Side-chain requirements for a minibinder against a Phascolarctobacterium helix-turn-helix protein

The site on this helix-turn-helix domain-containing protein from Phascolarctobacterium posed a problem of mixed chemistry. Its helices presented aliphatic and aromatic side chains among charged and polar ones, so a binder had to cover greasy surface while paying for any polar group it took out of water.

Target sequence: MWLSVGGMGDVMISEKAMLVGNRIKMMRLAKGLRQKHVADMLTISQSNMSNIESGRSGVNIEHLFTLQEIFACSMNDFFVDIEKSADKSSNKGYTVEDLFKIVAKLKG

Starting minibinder, 91 residues: SSLAERGEMDEEEFKRQLREVAESLARELIEVGRLKGLSPEEVRERVEEAFSRAAEHVGSVPPEDRLYLLAGLYRRVSAKIRREAERIAAA

Here is the predicted structure of the unmutated complex.
Amino acid sequence: MWLSVGGMGDVMISEKAMLVGNRIKMMRLAKGLRQKHVADMLTISQSNMSNIESGRSGVNIEHLFTLQEIFACSMNDFFVDIEKSADKSSNKGYTVEDLFKIVAKLKG
Amino acid sequence: SSLAERGEMDEEEFKRQLREVAESLARELIEVGRLKGLSPEEVRERVEEAFSRAAEHVGSVPPEDRLYLLAGLYRRVSAKIRREAERIAAA
């Protein structure tokens, strides 16, 4: 009943994936790059690149490393719209705090 | 099982991508480590230890937040490494 009543047609596309994909598309267009050209640089098909930009496929971190170089941008630029809503106070208590502590132990 | 449908990663993929972040950060730390008297092997050991600890907690991160967390981790730690390298170079 619940599925048959709600407009469920496109609910399977993640909002976060759509926001990241839109940022990637906007930066590609701002650089004047063709979608196929960027797909080739990522070593993926143009169809996969299209799915990433529309949010139908998730992007992985290795692709974001490469896109950061291509677009000459920061990692945060892919997550601007998500980061605004998630920036409540701090990231204390997250699983990655141990890596921060290692960097902090490096001193002169 | 829902990864393709929602654009989300499962725990196994999250660990794999966390390792990619760790390896990228280890490369960035090599030069700072060298200036502090650490060999590349010592730097990688310390990063591997931190990765192992972080990997114990991957199940506590909701699937939809995993890519954002990986990107945030990379950015924040990479920025600290860069600031430390700049501080040493100015000394």

All structures and binding outcomes were predictions from modelled complexes, not measurements. Every mutation was made in the binder, and each variant was compared with the working design, the best one up to that point.

1. With alanine 54 to asparagine and leucine 73 to methionine, predicted interaction with the target was essentially unaffected. Asn54, in the binder's third helix, rested against target Thr95 and hydrogen-bonded to Asp98, both of which alanine had only grazed. In the fourth helix, Met73 met target Thr95 in place of leucine's partners, Val96 and Leu99. Polar gains may have offset hydrophobic losses, and neither mutation was kept.

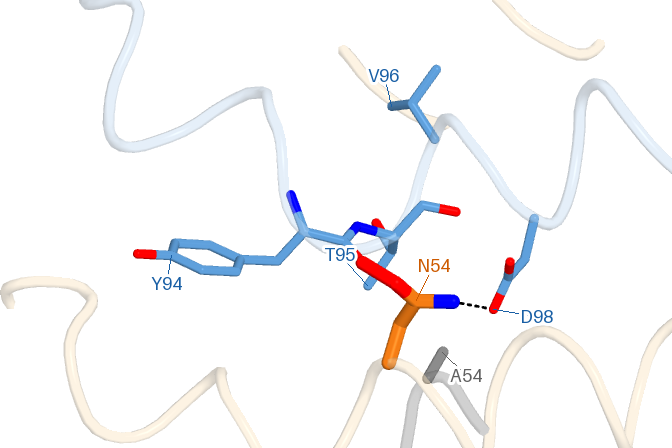
Alanine 54 to asparagine, with the old side chain in gray, the new one in orange, and target Tyr94, Thr95, Val96 and Asp98 in blue. The close-ups each come from a single predicted structure, whose polar contacts are dashed; the text goes by what most predictions agree on, which may be fewer bonds.

2. Modelling estimated that aspartate 65 to glutamine diminished binding. The aspartate, in the fourth helix, had formed a salt bridge with target Lys16, which a neutral amide could not reproduce. That loss was the likely cause, although the variant could not be placed reliably on the target. Aspartate stayed.

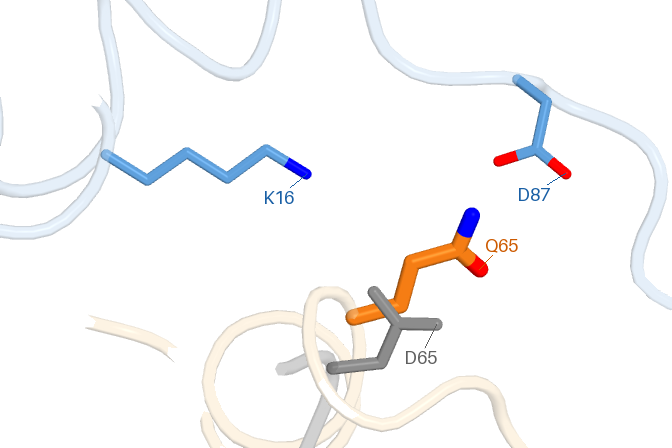
Aspartate 65 to glutamine, shown with target Lys16 and Asp87.

3. The glutamine 17 to lysine variant was dropped, as it was predicted to bind worse. From the second helix, glutamine had lain against target Asn60 and Ile61 and hydrogen-bonded to the Ile61 backbone. The new geometry was uncertain, but a long, charged side chain was plausibly a poor substitute for that amide.

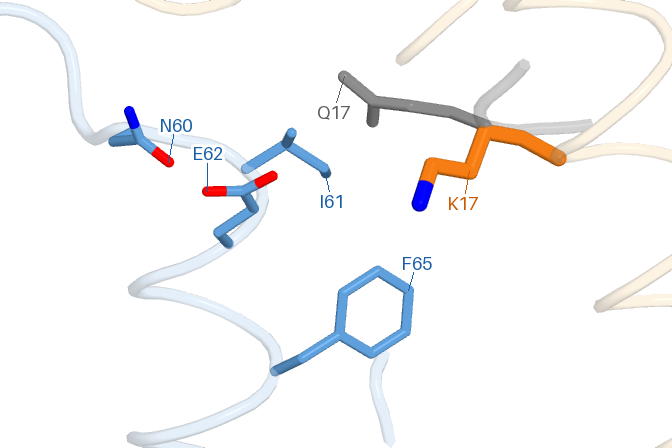
Glutamine 17 to lysine, with target Asn60, Ile61, Glu62 and Phe65.

4. With arginine 75 to isoleucine, predicted interaction was strongly favoured. Arginine, in the fourth helix, had touched and hydrogen-bonded to target Asn76. Isoleucine gave up the bond, kept the contact and added target Met75, suggesting that a compact hydrophobic group suited this spot better than a flexible charge. Nearby, binder Tyr68 gained target Lys16, while binder Leu67 lost target Val59 and Leu64. This became the working design.

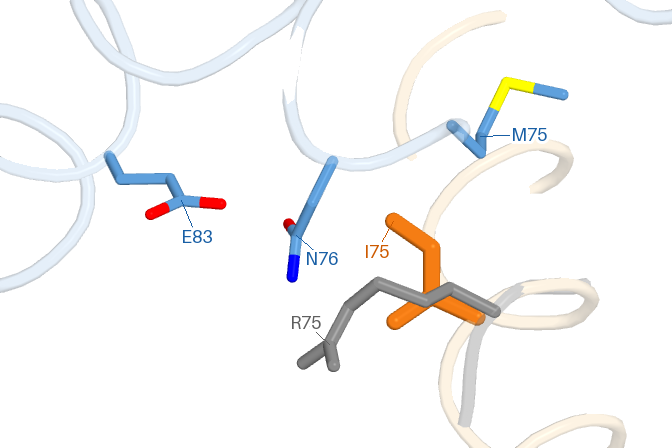
Arginine 75 to isoleucine, with target Met75, Asn76 and Glu83.

5. Alanine 4 to tyrosine with glutamine 17 to valine was estimated to diminish binding greatly, and was discarded. Ala4, in the first helix, had only skimmed target Met12 and Arg56, whereas Gln17 had hydrogen-bonded to target Asn60 and the Ile61 backbone. Valine's side chain could make neither bond, but no dependable complex emerged, and the bulky tyrosine may have shared the blame.

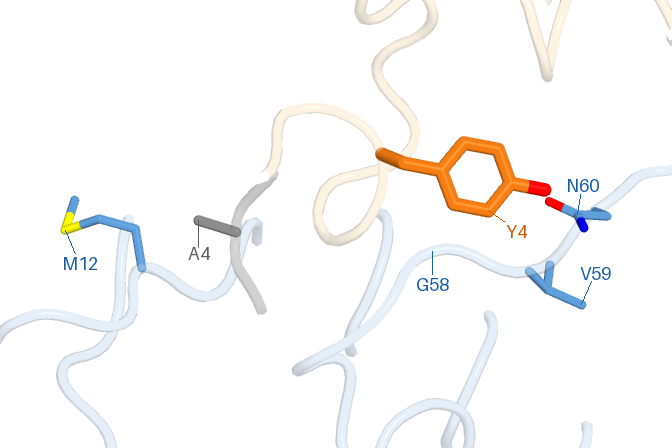
Alanine 4 to tyrosine, overlaid on the earlier pose, with target Met12, Gly58, Val59 and Asn60.

6. The valine 77 to isoleucine variant brought no clear predicted gain or loss. The binder shifted, and this fourth-helix position kept target Phe100 while exchanging Val103 for Leu99. One hydrophobic contact apparently replaced another of similar worth, so valine remained.

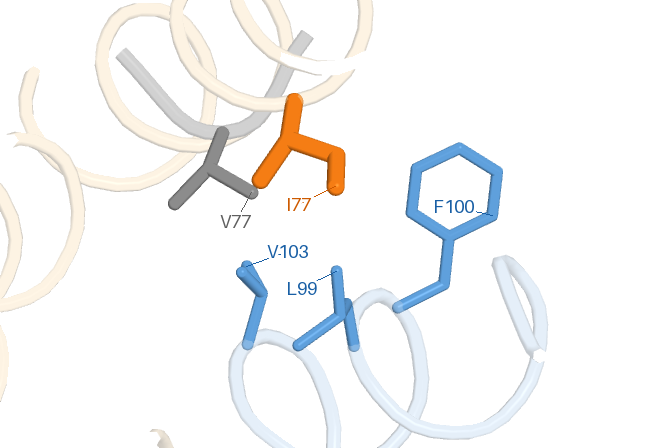
Valine 77 to isoleucine, with target Leu99, Phe100 and Val103.

7. With alanine 71 to leucine and lysine 80 to glutamine, predicted interaction was strongly disfavoured. In the fourth helix, Ala71 had sat against target Met75 and Phe79, and Lys80 against target Phe100. Leucine may have overfilled a space suited to a methyl group, but the variant had no trustworthy placement and the two effects could not be separated. Neither mutation was kept.

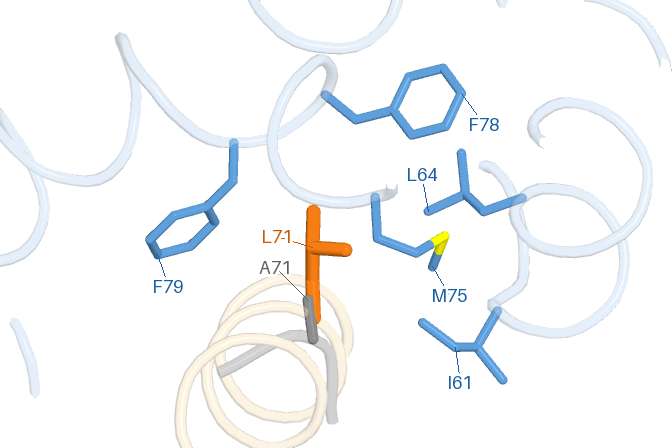
Alanine 71 to leucine, with target Ile61, Leu64, Met75, Phe78 and Phe79.

8. Modelling estimated that leucine 3 to glutamine left binding about the same. Leucine, in the first helix, had merely brushed target Arg56 and Ser57, and glutamine found no lasting partner. There was probably little to lose here, and the working design stood.

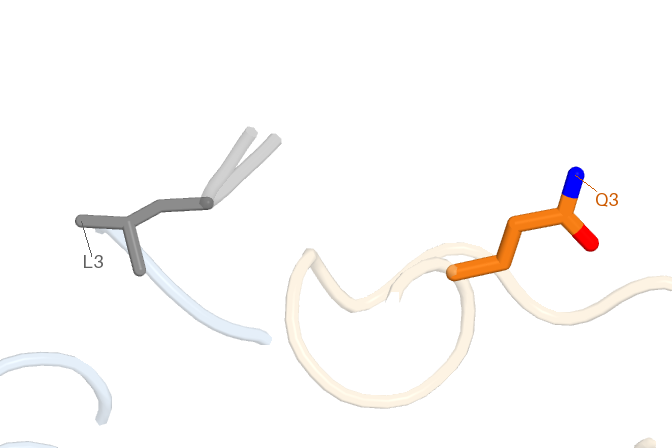
Leucine 3 to glutamine, with the old binder overlaid on the new pose and no target residue near enough to draw.

9. The leucine 3 to glutamate variant offered neither gain nor loss in predicted binding and was set aside. Glutamate also made no persistent contact, consistent with a peripheral position indifferent to this charge. Elsewhere, binder Leu67 regained target Val59 and binder Tyr68 lost target Lys16.

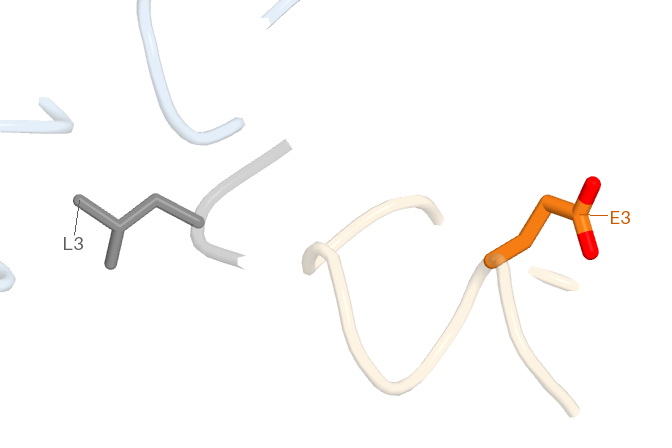
Leucine 3 to glutamate, with the old binder overlaid on the new pose and no target residue within drawing range.

10. With arginine 16 to threonine, predicted interaction was disfavoured. Arginine had reached from the second helix to form a salt bridge with target Glu62, while the short, neutral threonine held no steady partner. The binder moved and its Leu70 lost target Ile61, suggesting that the charge pair also helped position nearby hydrophobic contacts. Arginine was retained.

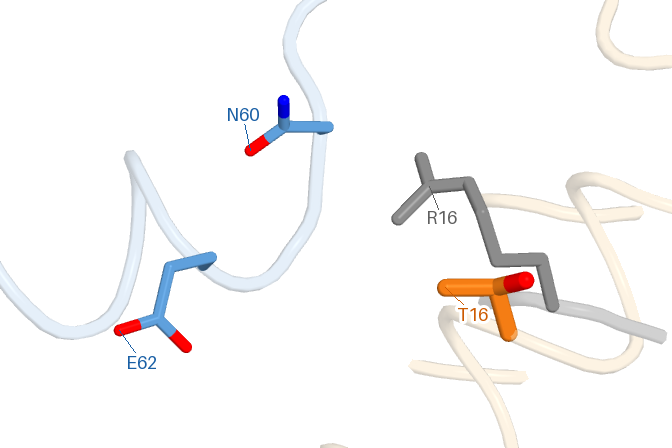
Arginine 16 to threonine, with target Asn60 and Glu62.

11. Valine 21 to tryptophan was estimated to diminish binding sharply, and was rejected. Valine, in the second helix, had fitted against target Ile61 and Phe65. Modelling settled on no reliable arrangement for the variant, and the indole ring was probably too large for this hydrophobic space.

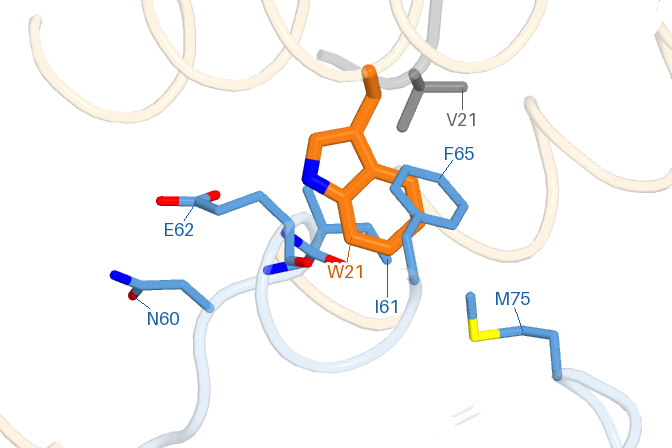
Valine 21 to tryptophan, overlaid on the earlier pose, with target Asn60, Ile61, Glu62, Phe65 and Met75.

12. The leucine 69 to phenylalanine variant was a keeper, predicted to bind better. Leucine, in the fourth helix, had scarcely reached target Thr95 and Val96, whereas phenylalanine settled against Thr95 as the binder repositioned. The broader ring seemed to fill room that leucine had left unused. Phe69 joined Ile75 in the working design.

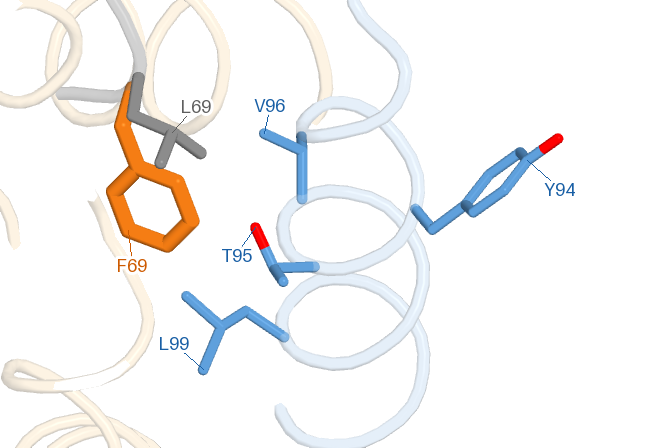
Leucine 69 to phenylalanine, with target Tyr94, Thr95, Val96 and Leu99.

13. With valine 21 to isoleucine, predicted interaction was disfavoured. Valine now touched only target Ile61, and isoleucine added Phe65. However, binder Gln17 lost its hydrogen bond to target Asn60, and binder Ala71 lost target Met75. Even one extra carbon may have disturbed the surrounding fit, in keeping with the tryptophan result. Valine stayed.

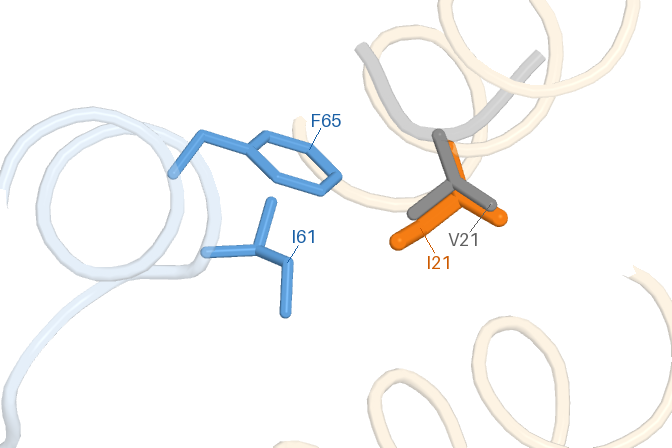
Valine 21 to isoleucine, with target Ile61 and Phe65.

14. Modelling estimated that leucine 3 to threonine with aspartate 65 to tyrosine greatly diminished binding. Leu3 had only grazed target Asn60, but Asp65 by now formed salt bridges with target Lys16 and Lys92. The variant's contacts could not be established. Earlier single mutations at both positions pointed to the missing carboxylate as the likelier cause, and the pair was dropped.

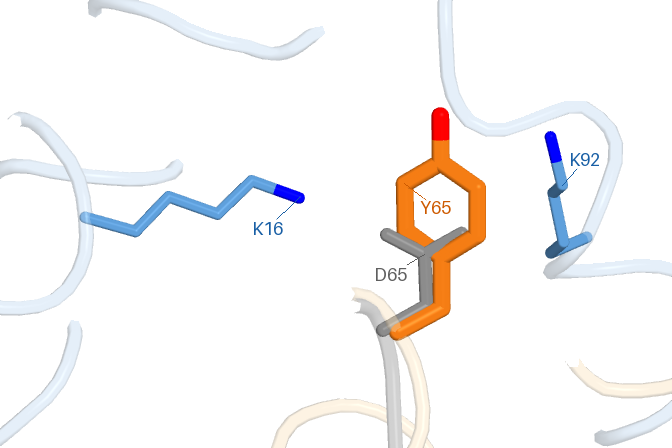
Aspartate 65 to tyrosine, overlaid on the earlier pose, with target Lys16 and Lys92.

15. The serine 2 to asparagine variant gave no real predicted gain or loss and was not adopted. Neither side chain held on to the target from this end of the first helix. Changes elsewhere, including binder Phe51 gaining target Leu99 and binder Arg46 losing target Leu106, had no evident net effect.

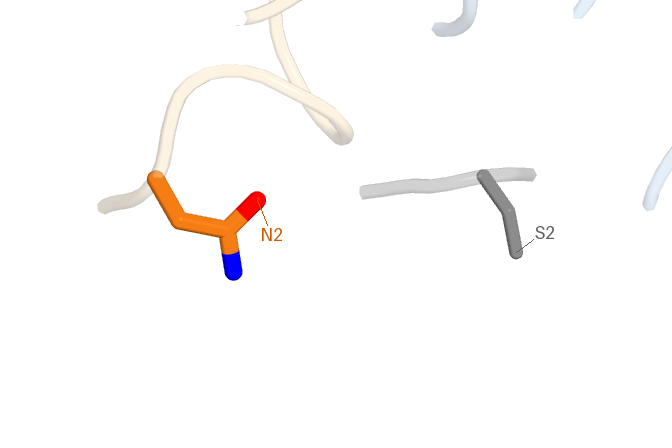
Serine 2 to asparagine, with the old binder overlaid on the new pose and no target residue close enough to show.

16. With arginine 6 to glutamine and glutamate 20 to alanine, predicted interaction was favoured. Position 6, in the first helix, traded a glancing contact with target Arg56 for one with Ser14. In the second helix, Ala20 lay against target Glu62 as glutamate had, but without a like charge. The binder shifted, its Val32 meeting target Leu106 and its Lys36 hydrogen-bonding to that residue's backbone, although some other contacts lapsed. Relief of repulsion was a plausible explanation, but neither mutation was tested alone. Both entered the working design.

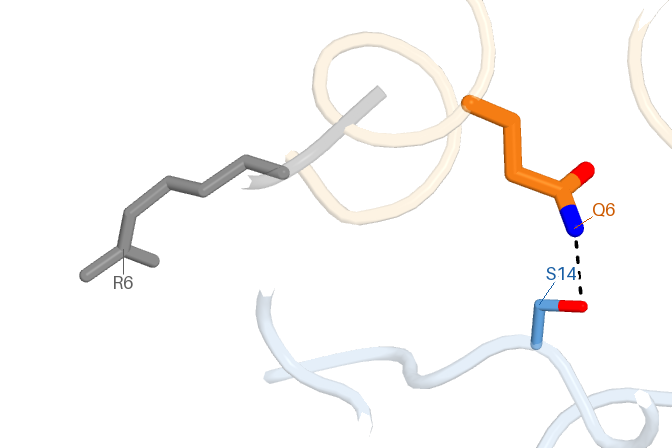
Arginine 6 to glutamine, with the old binder overlaid on the new pose beside target Ser14.

17. Arginine 46 to glutamate with alanine 71 to valine was estimated to diminish binding severely. In the third helix, position 46 exchanged contact with target Ile102 for a salt bridge to Lys105. Binder Val71 kept target Phe79 but lost Met75. As the complex rearranged, binder Tyr68 lost target Val20 and Ser85, and binder Leu70 lost target Ile61. Crowding at position 71 would fit both this result and variant 7, though neither isolated it. The pair was discarded.

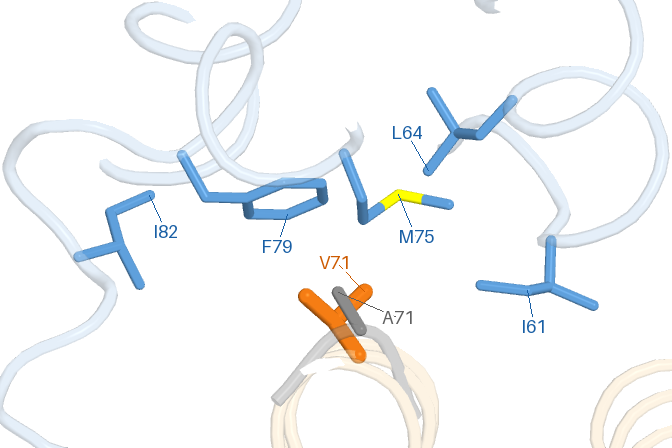
Alanine 71 to valine, with target Ile61, Leu64, Met75, Phe79 and Ile82.

18. The tyrosine 68 to phenylalanine variant was dropped for weaker predicted binding. From the fourth helix, tyrosine had spanned target Lys16, Val20, Phe79, Ile82 and Ser85. Phenylalanine lost Val20 and Ser85 and picked up Ala86. Binder Lys36 also lost its hydrogen bond to target Leu106, and binder Arg53 its salt bridge to target Asp98. The hydroxyl seemed to help seat the ring, although no hydrogen bond was identified for it.

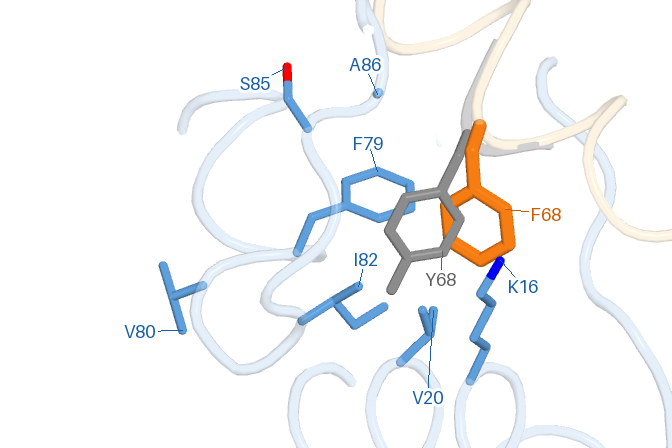
Tyrosine 68 to phenylalanine, with target Lys16, Val20, Phe79, Ile82, Ser85 and Ala86.

19. With serine 24 to tryptophan, predicted interaction was disfavoured. Both side chains met target Phe65 from the second helix, but with tryptophan the binder moved, and its Leu29, Val32 and Lys36 lost interactions with target Leu106. The large ring may have levered that part of the binder away. Serine was retained.

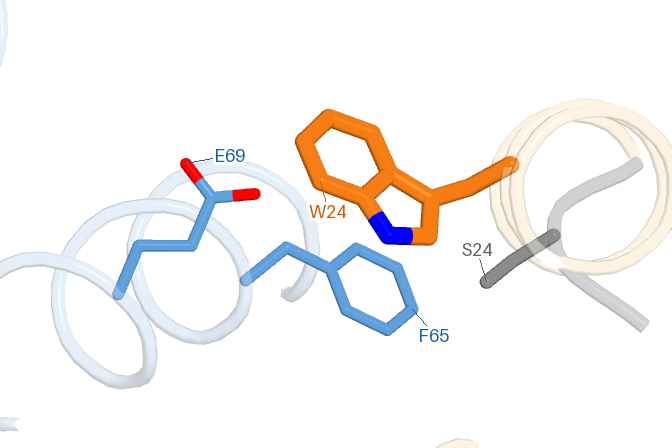
Serine 24 to tryptophan, with the old binder overlaid on the new pose beside target Phe65 and Glu69.

The best design overall was variant 16, which was predicted to bind far better than the start and had a confidently modelled interface. It carried arginine 6 to glutamine, glutamate 20 to alanine, leucine 69 to phenylalanine and arginine 75 to isoleucine.

Final sequence: SSLAEQGEMDEEEFKRQLRAVAESLARELIEVGRLKGLSPEEVRERVEEAFSRAAEHVGSVPPEDRLYFLAGLYIRVSAKIRREAERIAAA

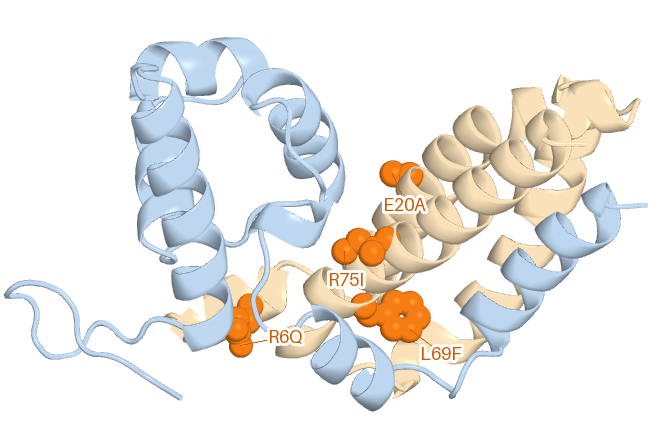
The whole final complex, with the target in pale blue, the binder in pale orange and side chains that differ from the start as orange spheres.

The predictions favoured a largely hydrophobic fourth helix with side chains sized to their sites. That meant isoleucine at binder position 75 against target Met75, Asn76 and Ile82, phenylalanine at 69 against target Ser90 and Thr95, and tyrosine at 68 across the patch around target Phe79. Position 71 appeared best left as alanine, though that evidence came from paired mutations, while 77 accepted valine or isoleucine.

Around this core, the predictions favoured matched polar partners: binder Asp65 for target Lys16, binder Arg16 for target Glu62, and binder Gln17 for the target Ile61 backbone. A small neutral residue at binder position 20 probably suited target Glu62 better than an acid, whereas positions 2 and 3 offered little. The changes to avoid were removing those polar partners and adding bulk at binder positions 21 and 24, where valine and serine gave the best predicted fit against target Ile61 and Phe65.